# Fitting a minibinder to a Luteibacter protein

How does a helical binder grip a surface of leucines, prolines and histidines? Leucine and proline side chains offer only nonpolar contact, so hydrogen bonds must go to the histidines, a few other polar groups or exposed backbone. This site lies on a DNA-binding domain-containing protein from Luteibacter, and the sequence shown may be a single domain.

Target sequence: MKLVDLQRALLASLNDAGTPVTADPRGVRVYANNHRGQLLGSLRDTYERVALWMGDEVFETLALAYIDQNPSAAWSLNHYGQSFPAYLAGACPLPDPVAELAWLDHALRQTFYSHDVVPLALREAAVIDWEQANFAFVPSLRFGHVHTNAAAIWSALSAGTHPPTPSLLLAPAAVRVWRSELSPRFVSMPPHETASLDLAMAGGTFGDICALLNTHMPDGDTAATAAQLLREWFEDGLVVSVA

Starting 94-residue minibinder: SKIEEFYDLLLELRELRKEKIGIDDEENEDLLDNYDEDEFSFKFFYFKEKVKDSPEEYLETIKKLLKKLTDDEEDVEEVLEKYKKIVEFVLENK

Backbone model:
Amino acid sequence: MKLVDLQRALLASLNDAGTPVTADPRGVRVYANNHRGQLLGSLRDTYERVALWMGDEVFETLALAYIDQNPSAAWSLNHYGQSFPAYLAGACPLPDPVAELAWLDHALRQTFYSHDVVPLALREAAVIDWEQANFAFVPSLRFGHVHTNAAAIWSALSAGTHPPTPSLLLAPAAVRVWRSELSPRFVSMPPHETASLDLAMAGGTFGDICALLNTHMPDGDTAATAAQLLREWFEDGLVVSVA
Amino acid sequence: SKIEEFYDLLLELRELRKEKIGIDDEENEDLLDNYDEDEFSFKFFYFKEKVKDSPEEYLETIKKLLKKLTDDEEDVEEVLEKYKKIVEFVLENK
Repeated sequence: MKLVDLQRALLASLNDAGTPVTADPRGVRVYANNHRGQLLGSLRDTYERVALWMGDEVFETLALAYIDQNPSAAWSLNHYGQSFPAYLAGACPLPDPVAELAWLDHALRQTFYSHDVVPLALREAAVIDWEQANFAFVPSLRFGHVHTNAAAIWSALSAGTHPPTPSLLLAPAAVRVWRSELSPRFVSMPPHETASLDLAMAGGTFGDICALLNTHMPDGDTAATAAQLLREWFEDGLVVSVA
Repeated sequence: SKIEEFYDLLLELRELRKEKIGIDDEENEDLLDNYDEDEFSFKFFYFKEKVKDSPEEYLETIKKLLKKLTDDEEDVEEVLEKYKKIVEFVLENK
């Protein structure tokens, strides 16, 4: 066997190798590599769609550079990488929406760490005066402003379909992220839902939502639209209480 | 109406972005195929709310994203100027 062929076989074997086992001074280096590997694993678990988007080689290169600049000390591995989206915005040379894609990956992961609650079912709501009713939403609910088609890219990558070409939106849009039981979820909101949810989260009443809708739908069916929003929010399990 | 003018400005922006940068809006959620006054009234409202406190920050974000899509600085500035006109329209209409 030629030396070059042996070297190729060894390199291929090392690419397949997991964490090596050692019983001598090299154990200190293996321990350091295991910690670095745990942090890389944490980033890959959190930012799965980012990794699919940029490919394993680019993702690993940027992630390892991030780790070298951001060593874990007293932080949980589950929360490691909170600043990775901001890092990618500056460090990624690709002409694409990677920072917003990373934000979405992170937001979805964070829903697992939110306090568990049982959402209110609409049929169980005992509201006497809906006009004055305020909403309390599940603690996992996050509201994200987007300037790119990162949400569409995320969905295609998750479905294993060909993602759309990176693009800039013509006008600002929003997504809502939350956890339904054990499942992280998001939706891209139409503008009337964006405005209504923003108002409700700021302490607006259902009556305030109806007034907002009526201002912007002079010829539309405001009551039907408001009822549909209410049904959707309850069906999605967003509401903890209303009164 | 101001909402129809806003719609027309968005149509102009879409065509300019396609011509200068090659942005493919077919794959985006921002479809302008049919005018719907209610939908665009809310889109106008949300746009205004988003940019009113810091329009320069919005335009700087757009500029950074445009530079990631094309190396042609002249095309970036031309498209950015159209975004600026829309922001000015949204903020100046009562």

Nothing here is measured: both structures and outcomes are computed predictions. Each variant makes one mutation in the reference, meaning the best binder so far.

## 1. Y83R

Q: Binder Y83, in helix 5, only grazes target L168, L169 and L170. Is the Y83R variant predicted to bind more tightly than the starting design?

A: Yes, more tightly. R83 hydrogen-bonds to the backbone of target L169, probably because its long, flexible side chain can bring a donor to the loop. Y83R is carried forward.

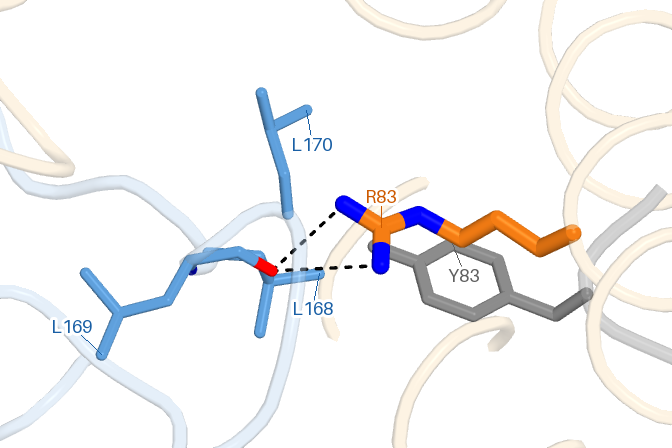
Y83R beside target L168, L169 and L170, with the old side chain gray, the new one orange and target residues blue. Only one of the repeated predictions is pictured each time, with dashes for its possible hydrogen bonds; a bond that most other predictions lack is treated as absent in the text.

## 2. K43Y

Q: Binder K43, in helix 3, rests against target P191. What does K43Y do to the modelled interaction?

A: It loosens it greatly, and the reference stands. Y43 keeps P191, touches target A171 and hydrogen-bonds to its backbone, but binder L10 and I62 lose target L170 and L168, respectively. The bulky ring may shift how the binder sits.

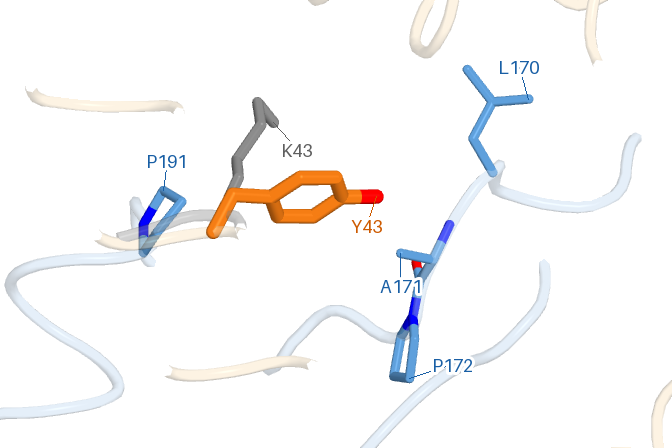
K43Y with target L170, A171, P172 and P191.

## 3. K50F

Q: Binder K50, in helix 3, lies against target H145 and P172. Does K50F improve predicted recognition of the target?

A: No, recognition worsens, so lysine stays. F50 keeps both partners and adds target H147, so the contacts do not explain the loss. Lysine's charge or flexibility may matter.

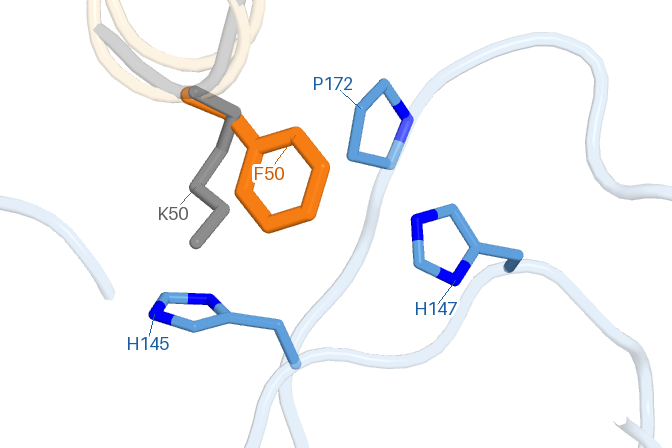
K50F with target H145, H147 and P172.

## 4. D38W

Q: Binder D38, in helix 3, touches target M217. Is the D38W variant expected to bind more tightly than the reference?

A: No, far less tightly, and it is set aside. Its placement on the target is too uncertain to assign contacts. The large indole may be hard to accommodate here.

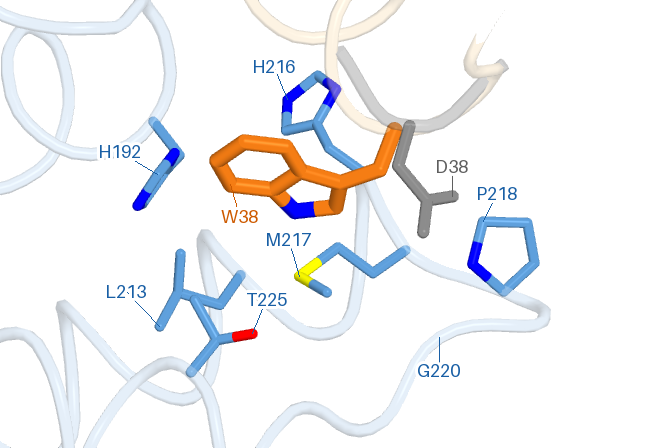
The D38W variant laid onto the reference's pose, near target H192, H216 and M217.

## 5. R17Q

Q: Binder R17, in helix 1, hydrogen-bonds to the backbone of target L168 and leans on L170. What is R17Q predicted to do to the interaction?

A: It tightens it, and this variant becomes the reference. Q17 only brushes those leucines, while binder N28 gains contact with target L169. A shorter polar side chain may let its neighbors settle against the loop, outweighing the lost bond.

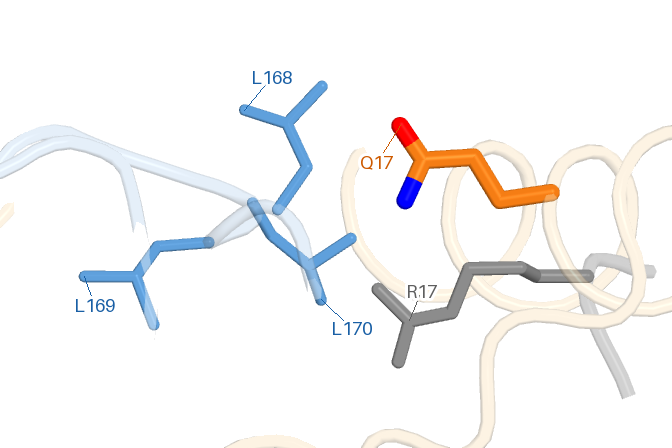
R17Q with target L168, L169 and L170.

## 6. D38N

Q: Binder D38 still touches target M217. Does D38N confer better recognition in the prediction?

A: No, recognition is about the same, and aspartate stays. N38 keeps the M217 contact, though binder N28 loses target L169. Asparagine is similar in size but neutral, suggesting that the charge is dispensable.

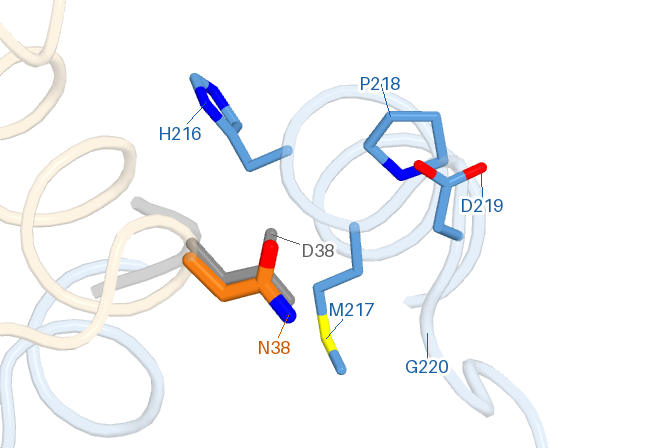
D38N beside target residues H216 through G220.

## 7. K43V

Q: Binder K43 now contacts both target A171 and P191. Is the K43V variant computed to bind more tightly than the reference?

A: Yes, more tightly, and K43V is kept. V43 touches only P191, while binder D25 gains a hydrogen bond to target S167 and binder E27 reaches target L169. A compact nonpolar side chain plausibly suits the proline ring without crowding its surroundings.

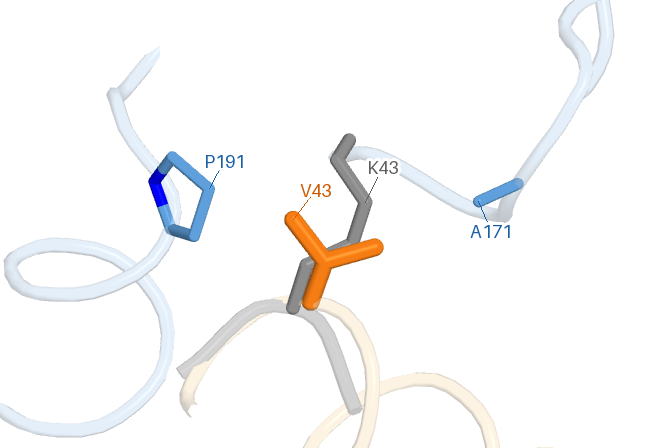
K43V with target A171 and P191.

## 8. V43Y

Q: Binder V43 sits against target P191. What does V43Y do to the predicted interaction?

A: It loosens it sharply, so valine remains. Y43 still meets P191, but binder E39 loses target H192, including a backbone hydrogen bond, and binder S41 no longer nestles against target H216. Tyrosine's poor showing in two backgrounds suggests limited room here.

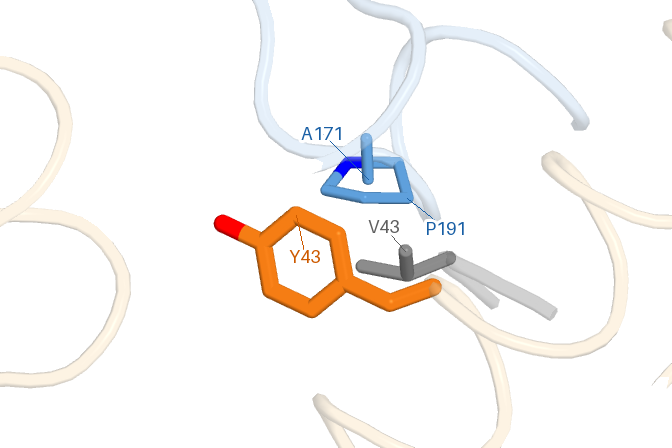
V43Y with target A171 and P191.

## 9. R83Y

Q: Binder R83 touches target L168 and hydrogen-bonds to the backbone of L169. Does the reversal R83Y improve modelled recognition?

A: No, recognition is essentially unaffected, and arginine stays. Unlike in the starting design, tyrosine now makes the L169 backbone bond too. That bond may matter more than which residue supplies it, and a mutation's effect can depend on the rest of the binder.

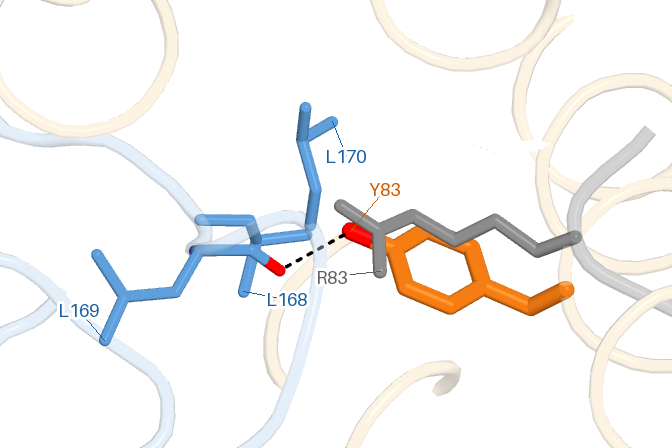
R83Y with target L168, L169 and L170.

## 10. K50E

Q: Binder K50 still lies along target H145 and P172. Is the K50E variant predicted to bind more tightly than the reference?

A: No, less tightly, and it is dropped. E50 keeps both contacts and adds a hydrogen bond to H145, so contacts again offer no explanation. Glutamate and phenylalanine both remove a positive charge and a long aliphatic chain, either of which may be useful.

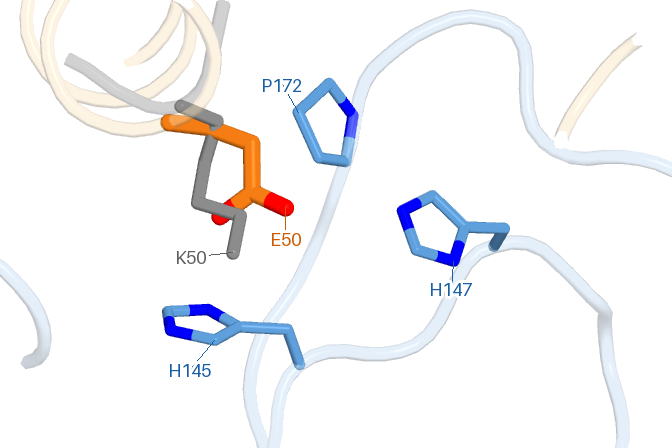
K50E with target H145, H147 and P172.

## 11. Y35R

Q: Binder Y35, in a loop, rests on target P191. How does Y35R affect the computed interaction?

A: Nothing notable happens, and the reference is unchanged. R35 also rests on P191, while at target L168 binder L69 gains a contact and R83 loses one. Arginine's methylenes or flat guanidinium can probably stand in for the ring.

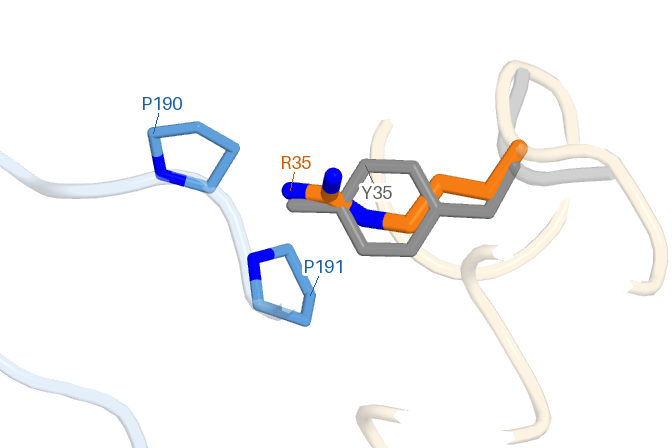
Y35R with target P190 and P191.

## 12. D38W

Q: Binder D38 contacts target M217 in a reference that now includes Q17 and V43. Does D38W improve predicted recognition in this setting?

A: No, recognition worsens, and D38 stays. W38 touches target H192 and M217. Binder F42 trades M217 for target A195 and L212, and binder Y58 loses target P172. The indole may be nudging F42 out of place.

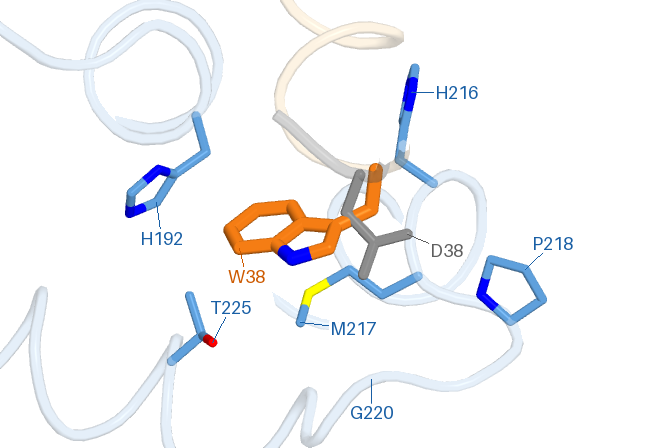
D38W with target H192, H216, M217 and nearby residues.

## 13. Q17M

Q: Binder Q17 makes only glancing contact with target L168 and L170. Is the Q17M variant expected to bind more tightly than the reference?

A: No, less tightly, so glutamine remains. M17 settles against L168, but binder E39 and Y58 lose target H192 and P172, respectively. Methionine and arginine both engage this loop and both trail glutamine, hinting that close contact here compromises the fit elsewhere.

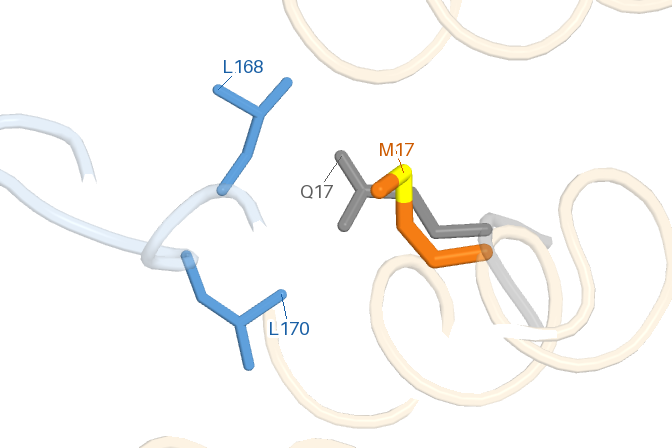
Q17M with target L168 and L170.

## 14. N28E

Q: Binder N28, in helix 2, hydrogen-bonds to the backbone of target L168 and L170 and touches L169 and L170. What does N28E do to the modelled interaction?

A: It loosens it, and the reference stands. E28 finds no lasting partner, and binder D25 and E27 lose target S167 and L169, respectively. Charged glutamate cannot donate hydrogen bonds as asparagine does, and it probably suits the leucines poorly.

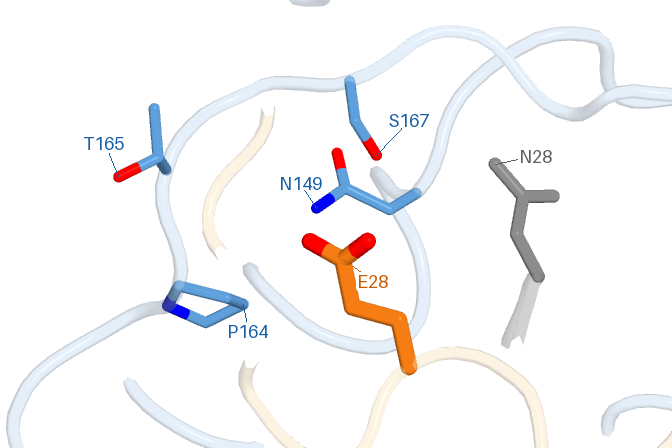
N28E, with the old binder laid onto the new pose, near target N149, P164, T165 and S167.

## 15. N28W

Q: Binder N28 retains its bonds to the backbone of target L168 and L170. Does N28W confer improved recognition in the prediction?

A: No, recognition is about the same, and asparagine stays. W28 gives up those bonds but spreads across target L169, L170 and A171. Its broad nonpolar face may repay the loss in a way glutamate cannot.

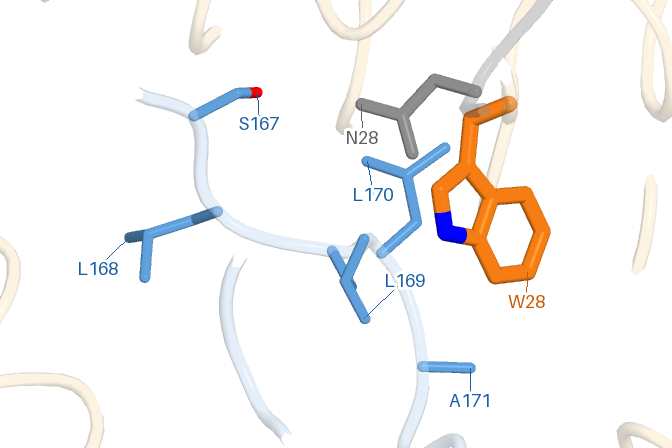
N28W beside target residues S167 through A171.

## 16. D38S

Q: Binder D38 lies against target M217. What is the predicted effect of D38S on the interaction?

A: Nothing notable; the interaction holds, and D38 is retained. S38 keeps M217 and hydrogen-bonds to the backbone of target H216, consistent with small polar residues fitting here. Binder E39 loses its hold on target H192, so that loss alone may not explain the earlier setbacks.

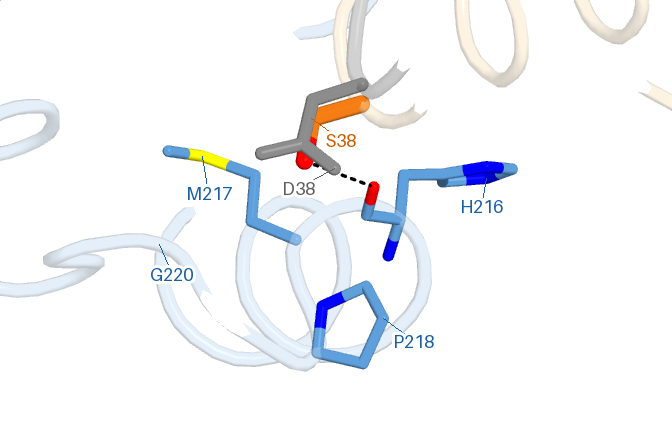
D38S with target H216, M217, P218 and G220.

## What this target wants from a binder

The best design combines Y83R, R17Q and K43V. It is predicted to bind far better than the starting design, with a confidently modelled interface.

Final sequence: SKIEEFYDLLLELRELQKEKIGIDDEENEDLLDNYDEDEFSFVFFYFKEKVKDSPEEYLETIKKLLKKLTDDEEDVEEVLEKRKKIVEFVLENK

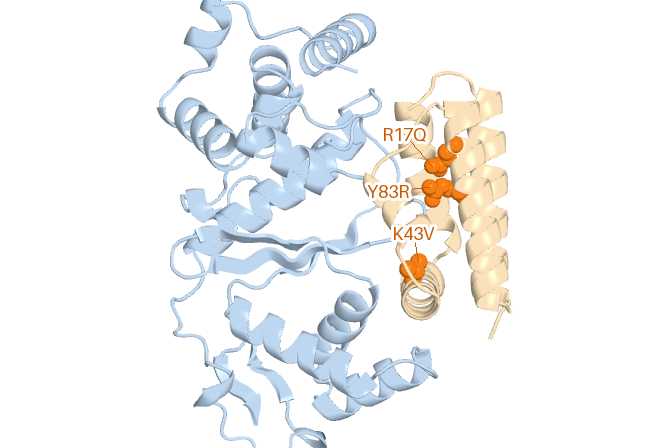
The final complex, with the target pale blue, the binder pale orange and side chains that differ from the start as orange spheres.

Binder helix 3 carries much of the modelled interface. Its F42 and F45 cover the target surface around L212, L213 and H216, its Y46 and F47 meet target P172, and Y46 hydrogen-bonds to target H145. Binder I62, L65 and L66 gather around target L168, while binder L10, L13 and L32 meet target L170. None of these is mutated, so their importance is inferred from contacts alone.

Around this core, the predictions favor compact, nonpolar valine at binder position 43, glutamine at 17, lysine at 50 and a side chain at 83 that hydrogen-bonds to the target's L169 backbone. Position 28 accepts either backbone-bonding asparagine or broadly packing tryptophan, 38 accepts small polar residues, and 35 accepts tyrosine or arginine.

The predictions disfavor tyrosine at 43, tryptophan at 38, glutamate at 28, methionine at 17, and phenylalanine or glutamate at 50. Several of these add local contacts, so the favored side chain appears to be the one that lets the whole interface fit.